Student: The target is a stress responsive protein from Eubacteriales: MIKHVVCQKFADKQDAQQAAEMLRALVGVIPSLKSMEVGIDFLGSERSYDLVLIAEFENEEGLHAYDAHPAHGEVRKFIRAHRTGTVSVDFYC

The starting minibinder is: QHLSSGRKSEEEEEEEEAADLASALLTIYLIINNAIKRIIRLILSGKGVSESKIMEIIERATRGAIAILRSYLRERAKARAAKQ

Structure prediction before any mutation:
């Protein structure tokens, strides 16, 4: 199993909410996406990001298929147009 | 007909806008179709069916679909404003 964890930062916090709604809708649409949890930050500290996704895949092939899927591409287009920062960790579990 | 070096022709811009719309609508279709499939599977599973669970599935799909459409419309408006 692989976990894909991404934090996103937005100038307009409503864009974080919109991104979360798009991401949550992808479960079941993208076959290789086993689960997706999306949270909106409540703390708002200096080091806080605005959104976190935690996605799960069976293997690296599944992660690649998710990354290449057109439905994910639509969501990624929105995120890239509006995010001001991003960090990620991908790990075996 | 027109060489696409530098600025795009009006025809190329219309084709790109139509392709962007088609891609957004396809994604919306997939989201809604998945929600319908989940509801069918839930009803046919033989387990007790919760109205609140069905409403949750519908709400999540609707919010996602609206977010996709809103994103397309915002980008379209931004692109049209950039031509002025």
């Amino acid at each position: 199993m692989i976990k894909h964890v991404v934090c996103q930062k937005f100038a307009d916090k409503q864009d974080a909410q919109q991104a979360a709604e798009m991401l949550r809708a992808l479960v079941g649409v993208i076959p290789s996406l086993k689960s997706m949890e999306v949270g909106i930050d409540f703390l708002g500290s200096e080091r806080s990001y605005d959104l976190v996704l935690i996605a799960e895949f069976e293997n690296e092939e599944g992660l690649h298929a998710y990354d290449a899927h057109p439905a994910h591409g639509e969501v990624r287009k929105f995120i890239r147009a509006h995010r001001t920062g991003t960090v990620s960790v991908d790990f075996y579990c | 007909q027109h060489l696409s070096s530098g600025r795009k022709s009006e025809e190329e811009e219309e084709e790109e806008e139509a392709a962007d719309l088609a891609s957004a609508l396809l994604t919306i279709y997939l989201i809604i179709n998945n929600a319908i499939k989940r509801i069918i599977r839930l009803i046919l599973s033989g387990k007790g069916v919760s109205e609140s669970k069905i409403m949750e599935i519908i709400e999540r799909a609707t919010r996602g679909a609206i977010a996709i459409l809103r994103s397309y419309l915002r980008e379209r408006a931004k692109a049209r404003a950039a031509k002025q």

Tutor: Every structure and outcome here is a model's prediction, not a laboratory measurement.

Student: The first round changes the binder's S to L at position 23, L to F at 30 and R to K at 74. What happens?

Tutor: Predicted affinity is much lower. On the first helix, L23 rests against target E74 but cannot make serine's hydrogen bond, while F30 reaches beyond target V29 to H69 and A71. On the second, K74 keeps the salt bridge to target D15 but trades a hydrogen bond with Q18 for contact with H82. The lost hydrogen bonds may outweigh the added contacts, and the parent sequence stays.

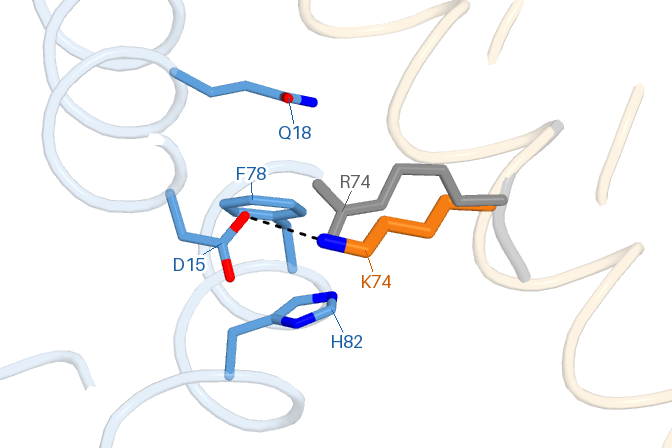
R to K at position 74 near target D15, Q18, F78 and H82, with the old side chain gray, the new orange and target residues blue. In every panel, a dashed line is a polar contact in that particular model; the text goes by what most predictions agree on, which may be fewer bonds.

Student: What about A to H at position 24, L to V at 30 and N to H at 34?

Tutor: The binder is far less likely to bind, by the model, and has no reliable placement. In the parent sequence, A24 grazes target E74, L30 meets V29, and N34 hydrogen bonds to the target backbone at V27. Histidine may not reproduce that bond.

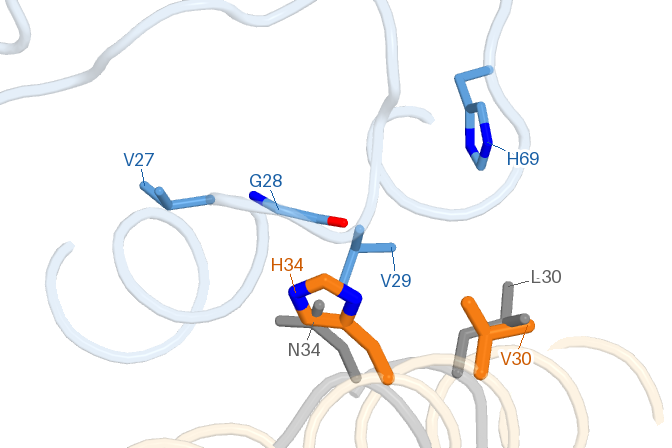
N to H at position 34 and L to V at 30, near target V27, G28, V29 and H69.

Student: And N to W at position 34, R to I at 63 and A to G at 67?

Tutor: These are predicted to impair binding severely, leaving the complex uncertain. Besides replacing N34, they remove R63's salt bridge to target E21 and the methyl group A67 sets against target Q18 and M22. Glycine also tends to destabilize helices.

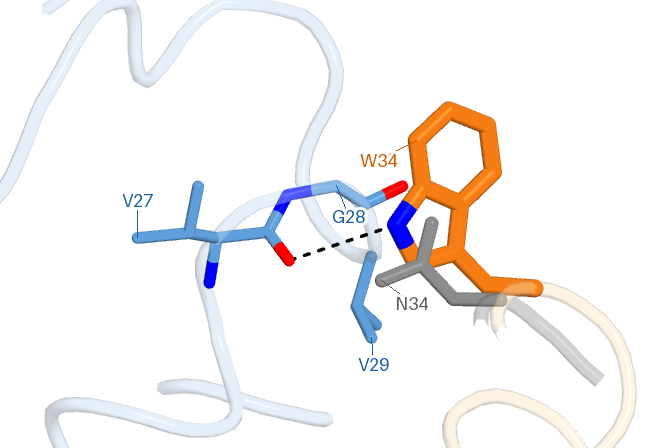
N to W at position 34, beside target V27, G28 and V29.

Student: Suppose we take D to W at position 20, R to Y at 63 and E to T at 75?

Tutor: The modelled interaction gets much weaker. Y63 still lies against target E21, but has no charge for a salt bridge, which may contribute. Binder positions 20 and 75 have little target contact before or after.

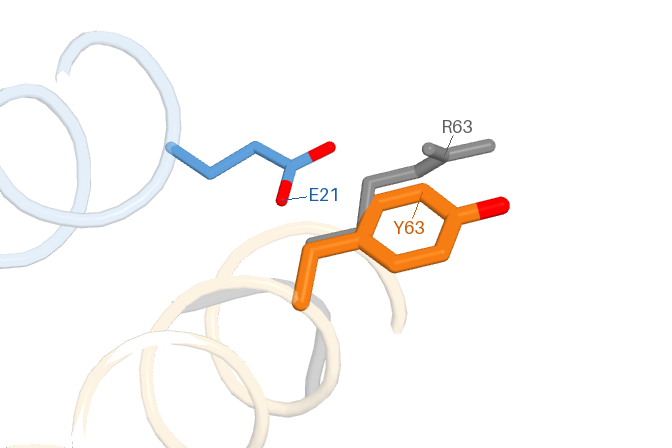
R to Y at position 63, beside target E21.

Student: How do N to F at position 34, G to L at 64 and A to V at 67 fare?

Tutor: Predicted affinity drops sharply. F34 leaves the target's V27 to V29 loop for P31. L64 presses on target A25, L26 and V29, where glycine only skims the surface, and V67 loses the hydrogen bond to Q18. The binder shifts, pulling L30 and I31 off their partners, perhaps because the larger side chains lack room.

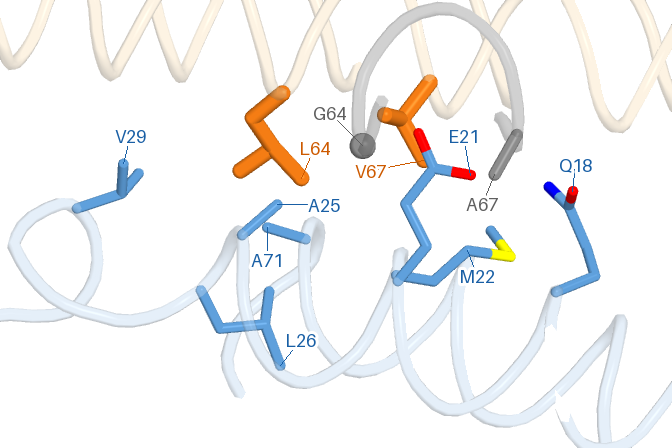
A to V at position 67 and G to L at 64, near target Q18, E21, M22, A25, L26 and V29.

Student: What follows from R to S at position 70 and S to I at 71?

Tutor: Binding becomes far less likely, by the model, with no dependable arrangement. The parent sequence lays R70 along target Q18 and S71 against F78. Serine may be too short for the first job, or branched isoleucine too bulky for the second.

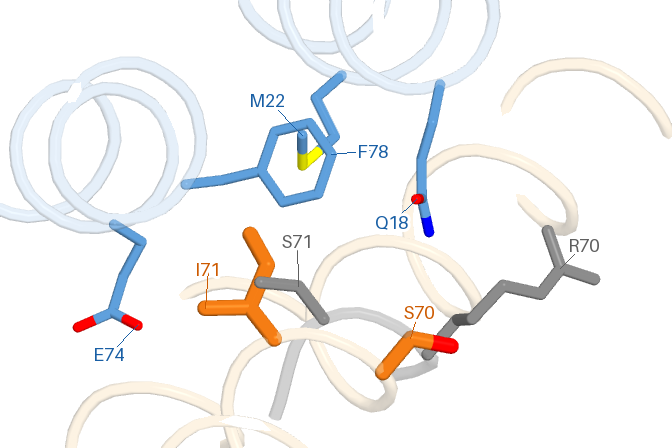
S to I at position 71 and R to S at 70, near target Q18, M22, E74 and F78.

Student: Take S to T at position 23, N to T at 34 and R to S at 60.

Tutor: The modelled interaction is much weaker. T23 touches target E74 without the hydrogen bond, T34 bonds to the backbone of target G28 instead of V27, and S60 loses arginine's contact with target R24. Binder R63's salt bridge goes too. Even conservative polar swaps seem to alter the geometry.

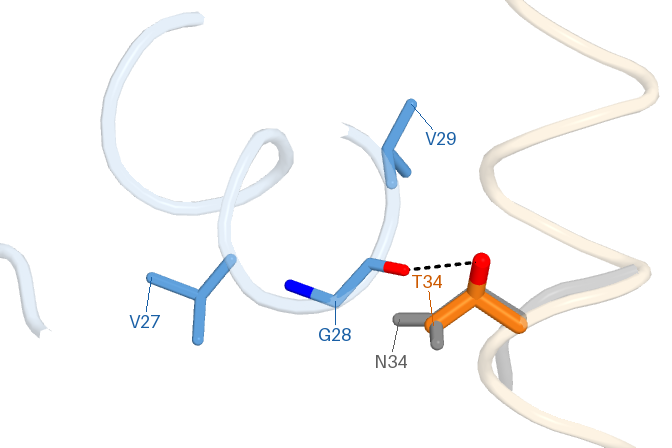
N to T at position 34, beside target V27, G28 and V29.

Student: What of A to Y at position 24, I to D at 68 and R to E at 74?

Tutor: They are predicted to impair binding greatly, and no trustworthy complex emerges. Binder I68 normally covers the target's hydrophobic M22, a poor neighbor for aspartate. Glutamate at 74 would probably repel target D15, which arginine attracts.

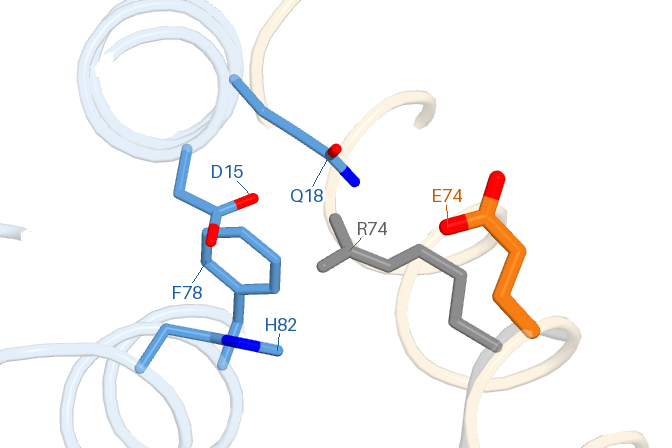
R to E at position 74, overlaid on the parent sequence's pose, near target D15, Q18, F78 and H82.

Student: And L to F at position 30 with N to M at 34?

Tutor: Predicted affinity is far lower, and the binder's position is unresolved. Methionine cannot replace N34's side-chain hydrogen bond to the target loop. Phenylalanine might also crowd target V29, but the effects cannot be separated.

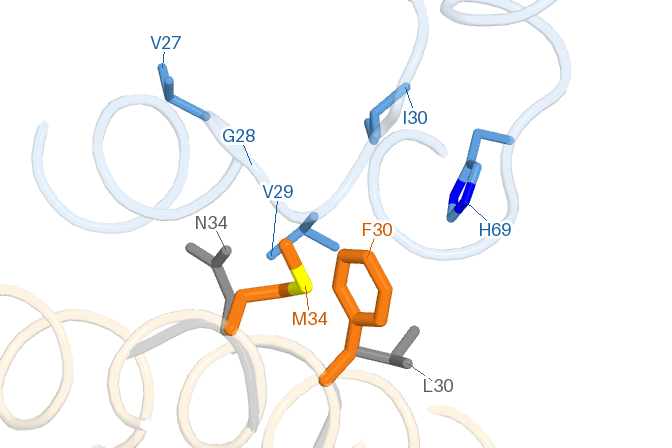
N to M at position 34 and L to F at 30, overlaid on the parent sequence's pose, near target V27 through I30 and H69.

Student: How about L to G at position 30, N to T at 34 and R to E at 60?

Tutor: The modelled interaction weakens greatly. G30 hardly reaches target V29, and T34 again bonds to G28. E60 makes no lasting contact, despite a charge that could complement target R24. Binder T27 also leaves target E74 and R63 loses its salt bridge, suggesting a looser fit on both helices.

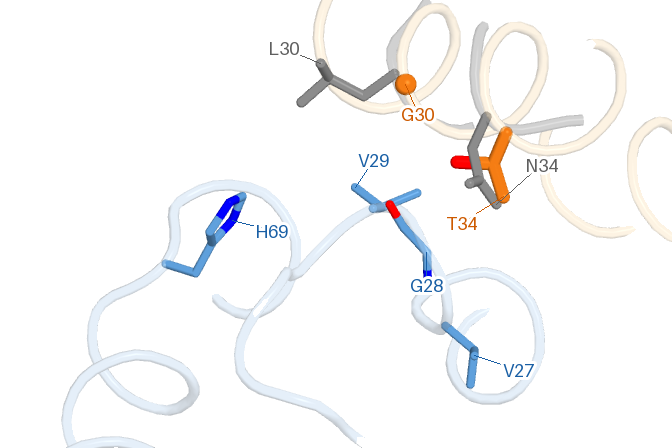
N to T at position 34 and L to G at 30, near target V27, G28, V29 and H69.

Student: What comes of I to L at position 31, G to V at 64 and R to T at 70?

Tutor: This variant is much less likely to bind, by the model, which cannot place it with confidence. Binder I31 and G64 both face target A25, so reshaping one and enlarging the other may prevent a close approach. Threonine also lacks R70's reach toward target Q18.

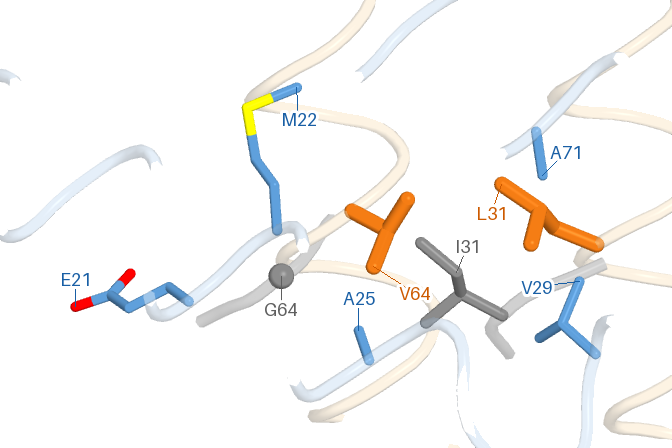
G to V at position 64 and I to L at 31, near target E21, M22, A25, V29 and A71.

Student: Consider N to K at position 34, R to L at 60 and R to T at 74.

Tutor: Predicted affinity falls steeply, with no settled binding mode. The replaced residues contact the target's loop, R24, and the D15 and Q18 pair, respectively. Disturbing all these sites together may be too much.

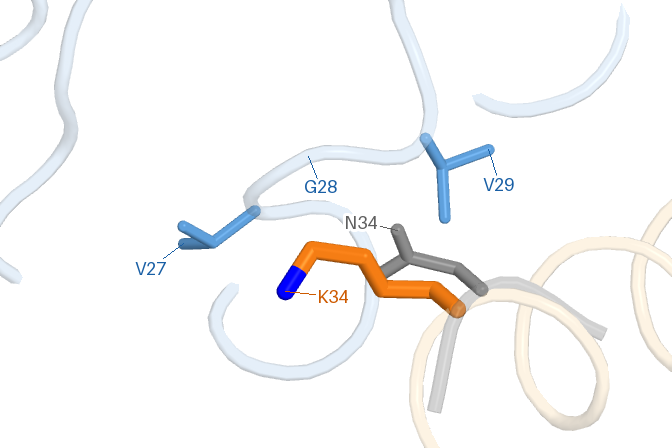
N to K at position 34, beside target V27, G28 and V29.

Student: And A to D at position 67 with I to F at 68?

Tutor: The pair is predicted to impair binding badly, and the docking is uncertain. Both original residues sit against target M22. Aspartate would bring a negative charge near that nonpolar side chain and target E21, while phenylalanine may not fit.

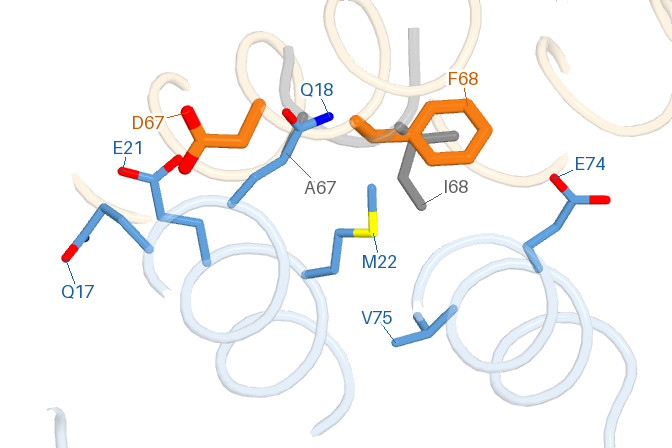
I to F at position 68 and A to D at 67, overlaid on the parent sequence's pose, near target Q18, E21, M22, E74 and V75.

Student: What about L to M at position 30 and E to S at 75?

Tutor: Predicted affinity is higher, and this becomes the parent sequence. Flexible M30 keeps leucine's hydrophobic contact with target V29. S75 gives up glutamate's faint touch on target A81 and H82, and binder I68 gains contact with target E74. The fit may be easier, but neither mutation alone can take the credit.

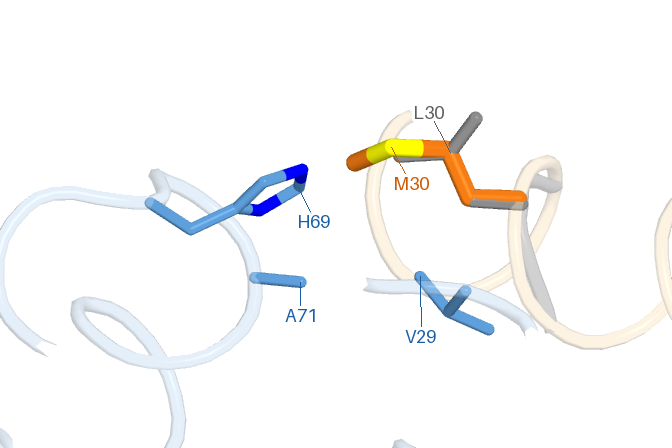
L to M at position 30, near target V29, H69 and A71.

Student: From there, R to Q at position 38, I to V at 39 and K to A at 78?

Tutor: The modelled interaction gets stronger, so all three are carried forward. None of the old residues holds the target steadily, and of the new ones only Q38 brushes it, at V27. Elsewhere, binder D20 gains a salt bridge to target K77. The benefit may be indirect, since local contacts explain little.

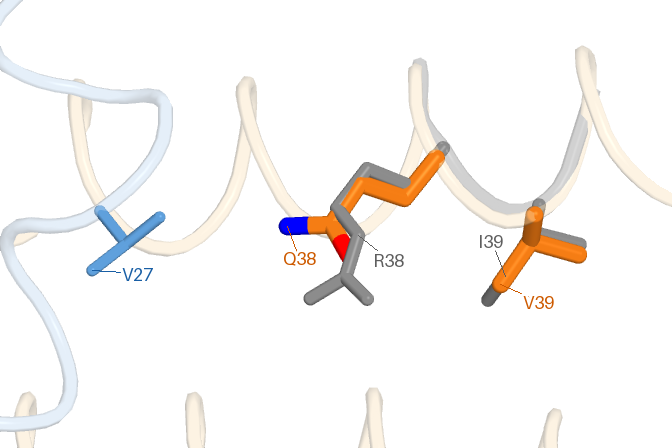
R to Q at position 38 and I to V at 39, with target V27.

Student: What do R to E at position 41 and K to E at 53 do?

Tutor: Predicted affinity is about the same, so the parent sequence stays. Neither position has sustained target contact with either charge. Binder R63's salt bridge to target E21 disappears, suggesting that it is not essential by itself.

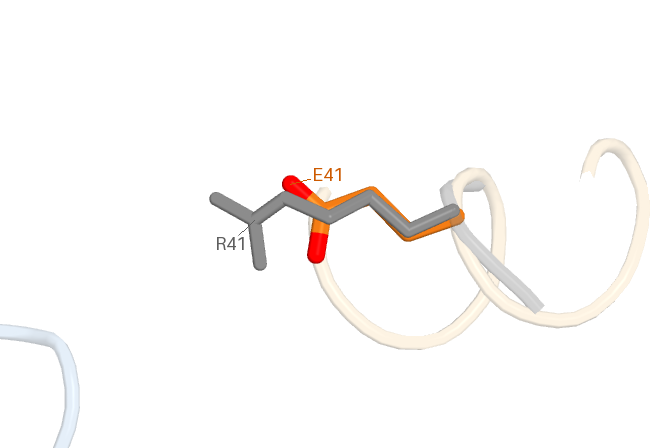
R to E at position 41, with no target residue close enough to draw.

Student: And M to L at position 30 with I to R at 40?

Tutor: The modelled interaction is essentially unchanged, and neither mutation is kept. In the current parent sequence, M30 touches target V29, H69 and A71, whereas L30 meets only V29. Position 40 stays off the interface. Methionine's extra reach therefore seems to matter little.

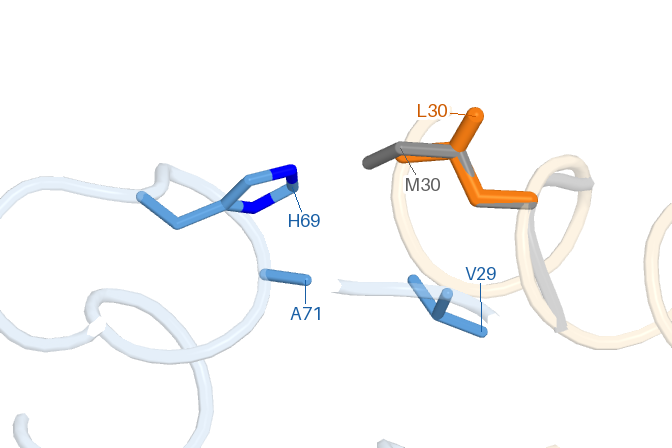
M to L at position 30, near target V29, H69 and A71.

Student: Which design comes out best?

Tutor: The one carrying M30, Q38, V39, S75 and A78, with higher predicted affinity than the start and a confidently modelled interface: QHLSSGRKSEEEEEEEEAADLASALLTIYMIINNAIKQVIRLILSGKGVSESKIMEIIERATRGAIAILRSYLRSRAAARAAKQ

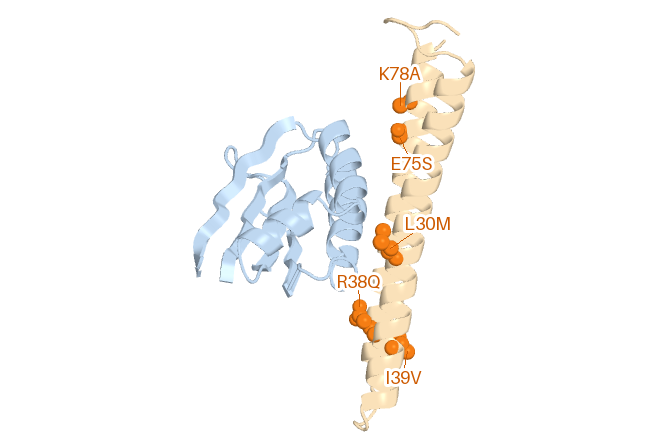
The final complex, with the target pale blue, the binder pale orange and side chains that differ from the start as orange spheres.

Student: What does this target want from a binder?

Tutor: On the binder's first helix, the predictions favor S23 hydrogen bonding to target E74, T27 against A71 and E74, methionine or leucine at 30 on V29, I31 on A25, and N34 bonding to the backbone of V27. Binder D20 adds a salt bridge to target K77.

On the second helix, they favor small residues at 64, 67 and 71, hydrophobic I68 on target M22, and arginines at 60, 63, 70 and 74 reaching target R24, E21, Q18 and D15, respectively.

They disfavor replacing N34, adding bulk at 64 or 67, and placing acids near target M22 or D15. These mutations all come in combinations, so individual blame is uncertain. The predicted gains come from preserving the central contacts while adjusting the edges.